Side-chain swaps in a minibinder against a head decoration protein

The target is a head decoration protein, or possibly one domain of it: MLEQTEYTPDELFISAPVTARATIKTGVSFPARTPLMADATDAATLVEWDGTPGKAIAISARDVTNTGSDQESTVYLQGGFRIGFVNWPDAVTTNKQKRAAFLGSPVFVDDEY

The starting design is a minibinder of 66 residues: MSLLEALRMVRRGRGREAQRFYLDYLIRNGYLNARNYPNLDSESDRKFTLDVLAYYARRMYRRLTQ

Predicted structure:
Amino acid sequence: MLEQTEYTPDELFISAPVTARATIKTGVSFPARTPLMADATDAATLVEWDGTPGKAIAISARDVTNTGSDQESTVYLQGGFRIGFVNWPDAVTTNKQKRAAFLGSPVFVDDEY
Amino acid sequence: MSLLEALRMVRRGRGREAQRFYLDYLIRNGYLNARNYPNLDSESDRKFTLDVLAYYARRMYRRLTQ
């Protein structure tokens, strides 16, 4: 029992996710399931989505802790994700805002099952 | 271990051997890229990997048992 901790998987995915490795900009830390956007200065790197509609393009799959340099991490690049399992910025409180995050990307979010 | 046996365990987030078997199955059959799922012993990869495995296992289990 104690040696095999039971983990009940979350029903995060509405559809099969597509994962890939991405470069996370130095200086940031965030948990898994965080919406991400391209950095304004270096669009080859990702940072936390800032709440701007249509700017989110990925969701973190792993916890990311700042290492002092750009780092590689796994992200979800495509798929449907249930709103309740995503770690939204504190300022983003409505489902309207959350659905707007990924408009125009191959990622979508929804609160319907 | 049989596929069906592994699916029963993995869809509930159980069985390290079944999880490894099913992960290998998904990679071998082209559902997942090995570079994104380096191993289940990594603490940082475990939870997201199990979420992905469970997604596939639930769907495949339904198809095979319907």
């Amino acid at each position: 029992m104690l040696e095999q901790t039971e983990y009940t998987p979350d029903e995060l995915f509405i559809s099969a996710p597509v994962t890939a490795r991405a470069t996370i900009k130095t200086g940031v830390s965030f948990p898994a399931r965080t919406p991400l956007m391209a950095d304004a200065t270096d669009a080859a790197t990702l940072v936390e989505w800032d709440g701007t509609p249509g700017k989110a393009i990925a969701i973190s799959a792993r916890d990311v802790t700042n290492t002092g340099s750009d780092q590689e991490s796994t992200v979800y690049l495509q798929g449907g994700f249930r709103i309740g399992f995503v770690n939204w910025p504190d300022a983003v409180t409505t489902n309207k805002q959350k659905r707007a995050a990924f408009l125009g990307s191959p990622v979508f979010v929804d609160d319907e099952y | 271990m049989s596929l069906l046996e592994a699916l029963r365990m993995v869809r509930r987030g159980r069985g390290r051997e079944a999880q490894r078997f099913y992960l290998d199955y998904l990679i071998r059959n082209g559902y997942l890229n090995a570079r994104n799922y380096p191993n289940l012993d990594s603490e940082s990869d475990r939870k997201f990997t199990l979420d992905v495995l469970a997604y596939y296992a639930r769907r495949m289990y339904r198809r095979l048992t319907q």

The site combines a target loop, running roughly from Y7 to P17, with strand residues T19, R21, R33 and T74 and the loop residues A61 and R62. The binder's third helix covers much of this surface, while a binder loop reaches T19 and R21 through R35 and N36. All structures and binding outcomes here are computed, and none has been checked by experiment. Each step applies swaps to the baseline, the best design so far.

The first step evaluates G13->E, N36->D and F48->N, and this binder is predicted to bind far more weakly than the starting design. No reliable bound arrangement emerges. Originally G13 grazes target Y7 and P9, N36 hydrogen-bonds to target T19, and F48 rests against target A61, R62 and T74. Replacing that aromatic ring with a small polar amide could be costly, but the three effects cannot be separated.

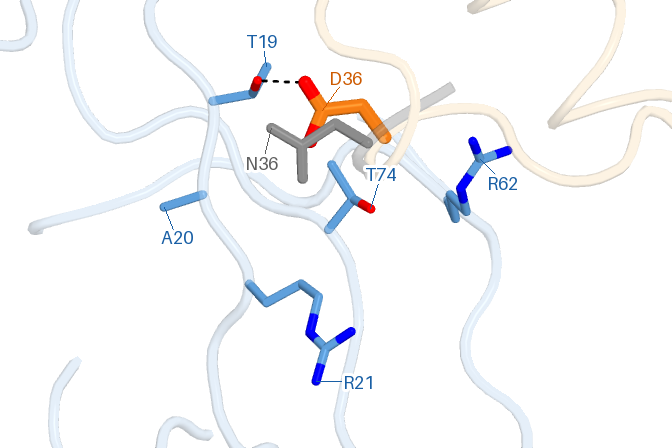
N36->D near target T19, A20, R21, R62 and T74, with the old side chain gray, the new one orange and the target's residues blue. Throughout, dashed lines are the polar contacts of just the one model drawn; the discussion ignores those that don't recur across predictions.

Against the baseline, R14->E, S44->D and T49->I are predicted to give a better binder. In the loop before the third helix, S44 only brushes target R62, whereas D44 lies against it and forms a salt bridge. E14 gives up the arginine's faint contact with target Q4 and E6, and position 49 has no lasting contact either way. Binder R58 also settles against target E11. The new charge pair is a plausible contributor, though it is not isolated. All three swaps are carried forward.

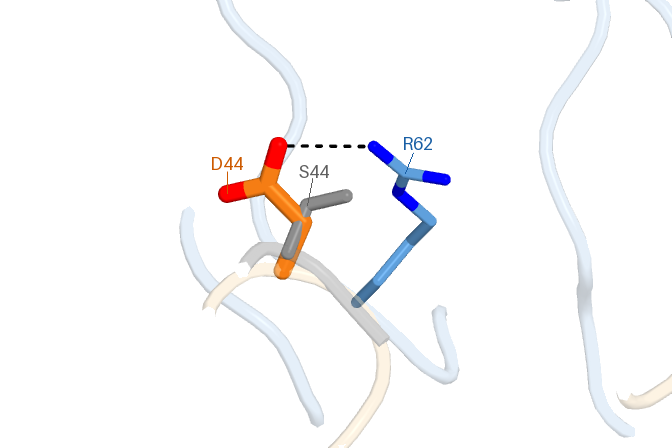
S44->D beside target R62.

For L50->D and A54->V, both in the third helix, predicted binding is sharply down. L50 lies against target Y7, a contact the aspartate loses, while valine still meets target P9 as alanine did. The binder shifts, and its N36 and Y37 lose their hydrogen bonds to target T19. A carboxylate is probably a poor substitute for leucine beside an aromatic ring, although the bulkier valine may also displace the helix.

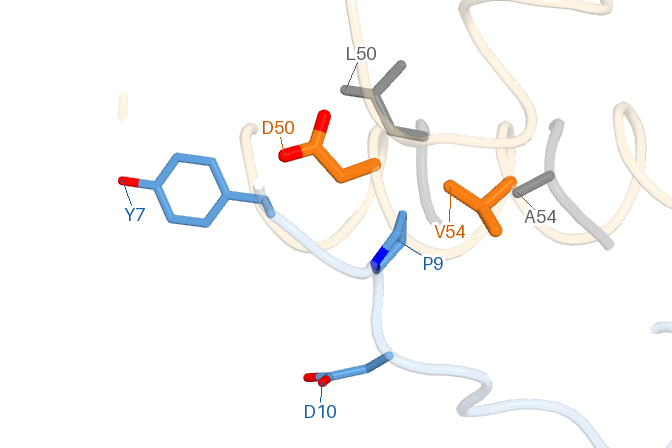
A54->V and L50->D with target Y7, P9 and D10.

With N36->H and Y55->S, the binder is expected to bind more weakly than the baseline. Histidine keeps a hydrogen bond to target T19 and adds contacts with R21 and the T74 region. In the third helix, Y55 spans target F13, S15 and A16 and hydrogen-bonds to the A16 backbone, but serine reaches only F13. The lost reach of the tyrosine seems the likelier cause.

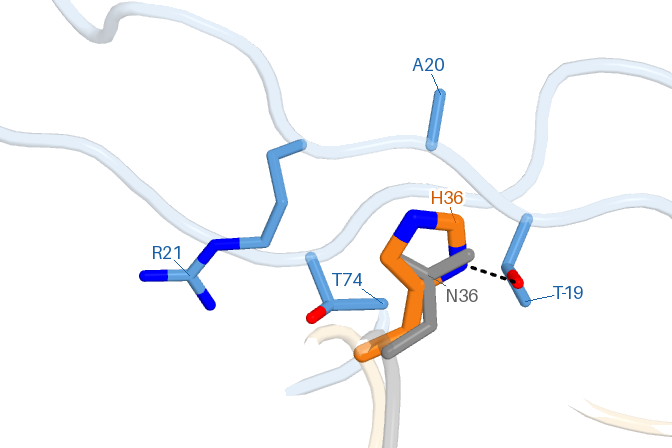
N36->H among target T19, A20, R21 and T74.

The loop swaps R35->Y and Y37->Q leave a far poorer binder in the prediction, with no dependable placement on the target. In the baseline, R35 skims target R21, and Y37 both leans on and hydrogen-bonds to target T19. Glutamine can hydrogen-bond but lacks the ring's flat surface, which may matter here, though either swap could be responsible.

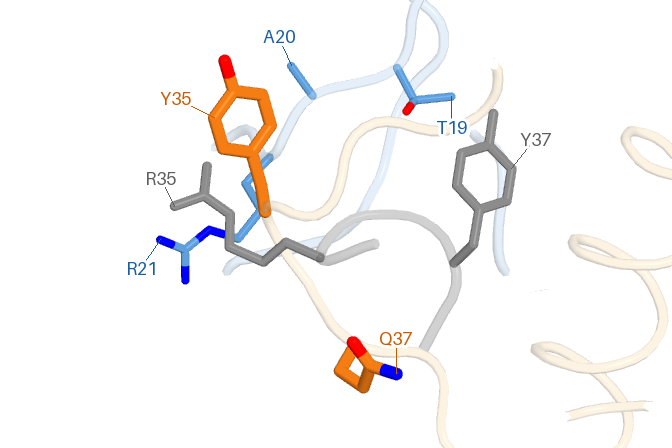
R35->Y and Y37->Q near target T19, A20 and R21.

The call for R11->M and N36->D is that computed binding is strongly up. M11, in the first helix, gains a light touch on target P9 where arginine had no stable contact. D36 keeps a hydrogen bond to target T19 and contact with T19 and A20, and its backbone now bonds to target T74, although binder Y37 loses its bond to T19. The loop may be better seated, or the nonpolar methionine may suit the proline. Both swaps join the baseline. Since D36 also appeared in the first step, that loss more likely involves G13->E or F48->N.

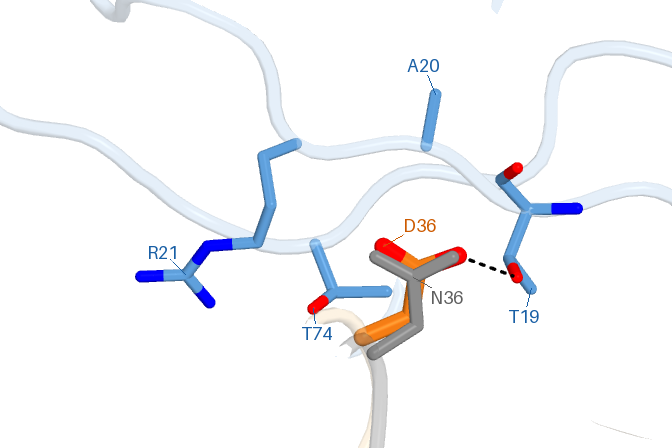
N36->D among target T19, A20, R21 and T74.

Next come K47->W and F48->I, and the modelled binder binds far more weakly, without a trustworthy docked position. K47 had lain along target Y7, and F48 against target A61, R62 and T74. Isoleucine is hydrophobic but branched, and tryptophan is much bulkier than lysine. Both replacements of F48 so far accompany a large loss, suggesting that its ring matters, though neither was made alone.

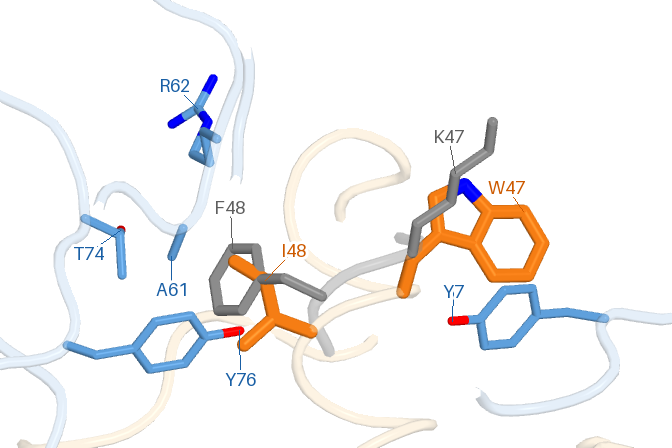
F48->I and K47->W with target Y7, A61, R62, T74 and Y76.

Relative to the baseline, P38->G and D44->N are predicted to leave binding about unchanged. Glycine drops the proline's marginal contact with target R21 and T74, and binder D36 loses its bond to T74. N44 gives up the salt bridge but stays against target R62 and hydrogen-bonds to the backbone of target D63. Position 44 therefore seems able to trade a charge pair for a neutral polar contact. Neither swap is kept.

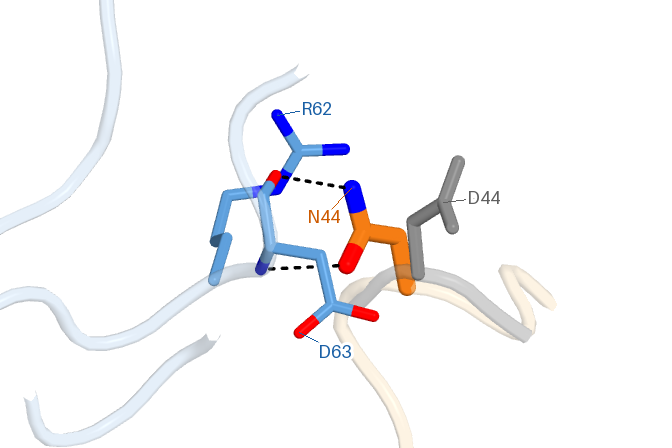
D44->N beside target R62 and D63.

For L40->I and E43->P, predicted binding is up. Neither loop position has a lasting contact with the target before or after, so the contacts do not explain the gain. Proline restricts the backbone and might steady the approach to the third helix, but this is conjecture. Both swaps enter the baseline.

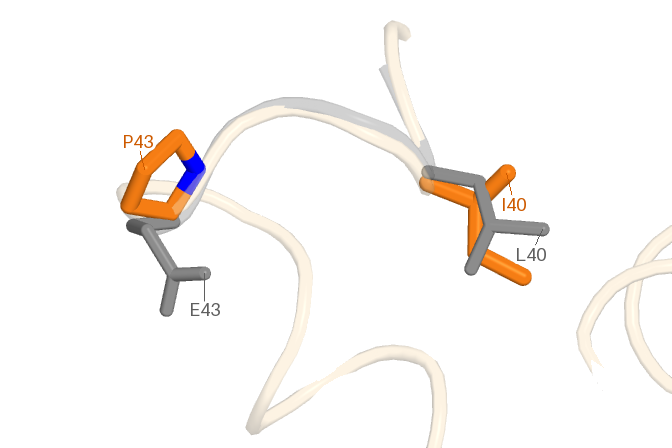
E43->P and L40->I, with no target residue close enough to be drawn.

The step with G13->M and E14->R yields a binder expected to bind far more weakly. In this early binder loop, G13 grazes target E6, Y7 and P9, whereas methionine presses against P9, and R14 reaches target E3. Added contact thus brings no predicted benefit. Glycine may permit a turn or a close approach that larger residues hinder, which would also fit G13->E, but the arginine may share responsibility.

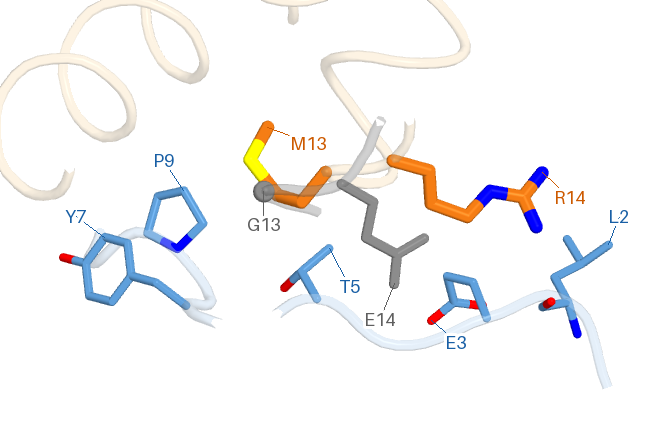
G13->M and E14->R with target L2, E3, T5, Y7 and P9.

Against the baseline, Q19->M and A54->I are predicted to make a poorer binder. Position 19, in the second helix, stays clear of the target. Isoleucine loses the alanine's contact with target P9, while binder K47 and D51 stop nestling against target Y7 and D51 loses its bond to the target D10 backbone. As with valine earlier, a branched side chain may be too large for the helix to sit closely.

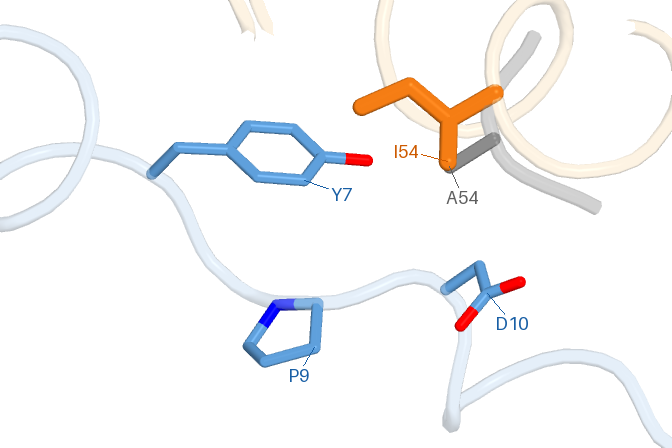
A54->I near target Y7, P9 and D10.

With D44->S and V52->A, computed binding is steeply down. Serine loses the salt bridge and hardly reaches target R62, and unlike asparagine it offers no replacement bond. In the third helix, alanine retains only a trace of the valine's contact with target F13. Binder D36 also loses hydrogen bonds to target R21 and T74. Shortening both side chains probably loosens the interface at separate points.

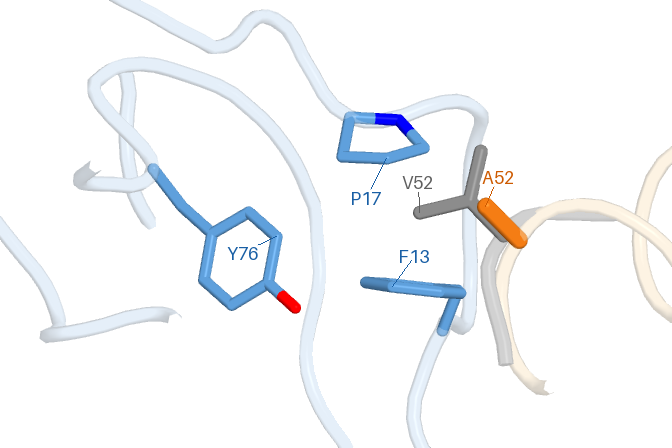
V52->A with target F13, P17 and Y76.

Evaluated together, P38->Y and V52->I give weaker predicted binding than the baseline. Tyrosine adds a hydrogen bond to target T19, and isoleucine touches target P17 as well as F13. However, binder R35 comes away from target R21, and D36 loses its backbone bond to target T74. The larger residues may gain their contacts at the expense of the loop's fit.

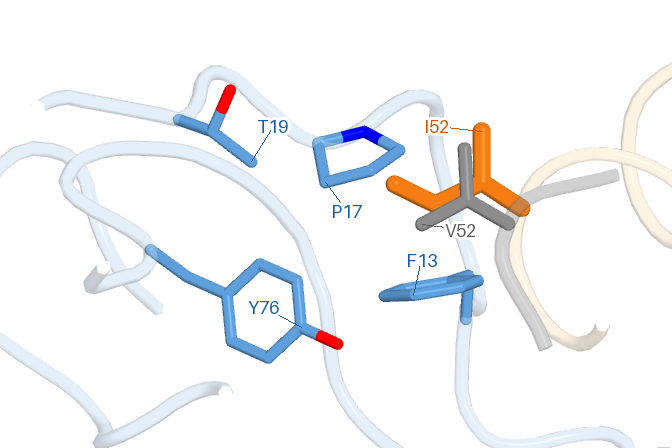
V52->I with target F13, P17, T19 and Y76.

The swaps M9->N and D36->M are predicted to leave a poorer binder. Position 9 has no stable target contact, although a polar residue could unsettle the first helix. M36 lies against target T19, A20 and R21 but loses the aspartate's hydrogen bonds to T19, the R21 backbone and T74. Nonpolar contact apparently does not replace polar pairing along this strand.

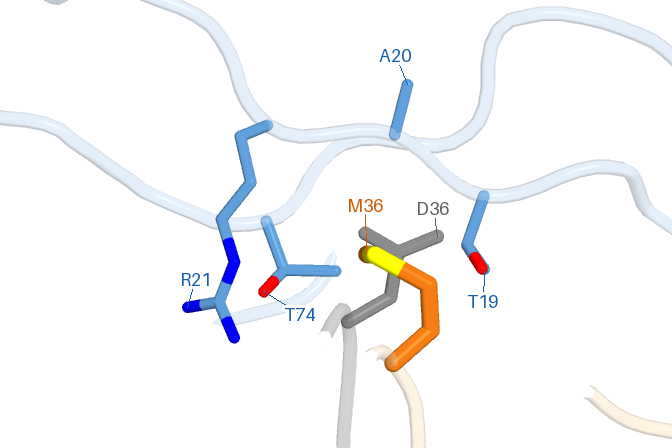
D36->M among target T19, A20, R21 and T74.

For R12->Q and Y37->S, modelled binding is far down. Position 12 brushes target Y7, T8 and P9 with either side chain. Y37 by now only skims target T19, yet with serine there, its neighbours R35 and D36 lose close contact with target R21, T19 and A20. The ring may support the loop's shape, consistent with Y37->Q, although neither swap is isolated.

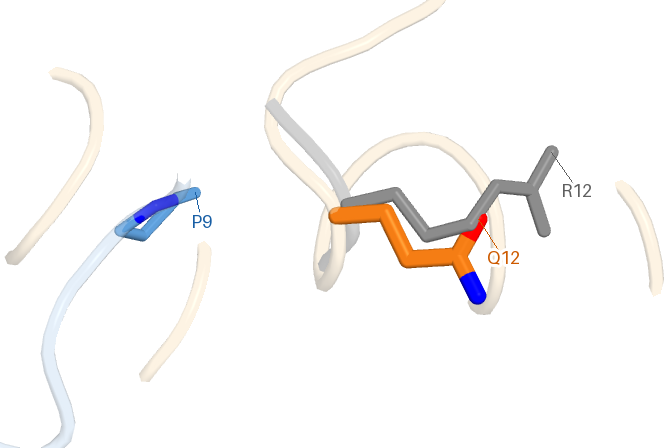
R12->Q beside target P9.

With M11->S and D36->T, the binder is expected to bind more weakly than the baseline. Serine loses the methionine's light contact with target P9. Threonine preserves the hydrogen bonds to target T19 and T74 but not the one to the R21 backbone. Either small loss could account for the decline.

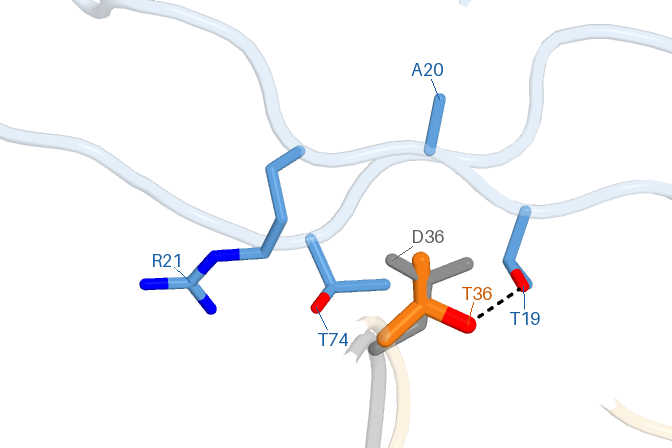
D36->T among target T19, A20, R21 and T74.

The best design overall comes from the ninth step and carries R11->M, R14->E, N36->D, L40->I, E43->P, S44->D and T49->I. It is predicted to bind far better than the starting design, with a confidently modelled interface.

Its sequence is: MSLLEALRMVMRGEGREAQRFYLDYLIRNGYLNARDYPNIDSPDDRKFILDVLAYYARRMYRRLTQ

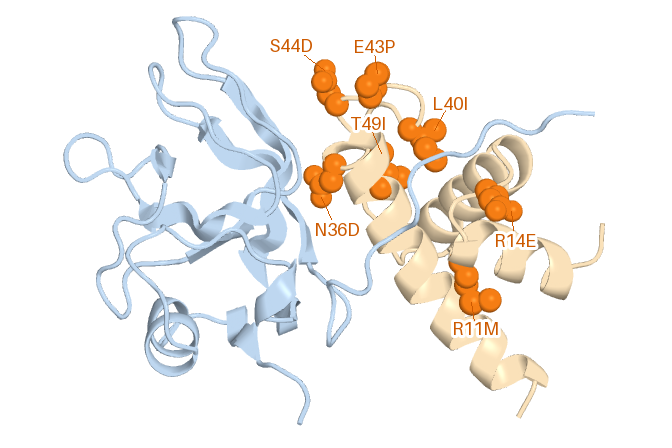
The whole final complex, with the target pale blue, the binder pale orange and the side chains that differ from the start as orange spheres.

Because swaps always come in groups, preferences at single positions remain inferences. The predictions favor a closely fitted third helix, with aromatic F48 against target A61, R62 and T74, aromatic Y55 across target F13 to A16, K47 and nonpolar L50 beside target Y7, medium-sized V52 on target F13, and small A54 at target P9. Binder D51, which bonds to target Y7 and R33, and D45, which pairs with target R62, are part of this interface but are never varied.

In the binder's loops, the predictions favor aspartate at 36 to hydrogen-bond along target T19 and R21, aspartate or asparagine at 44 beside target R62, tyrosine at 37 and glycine at 13. They disfavor a charge at 50, branched bulk at 54, a different size at 52, removal of the rings at 37, 48 and 55, and larger side chains that add contacts while disturbing the loop around D36.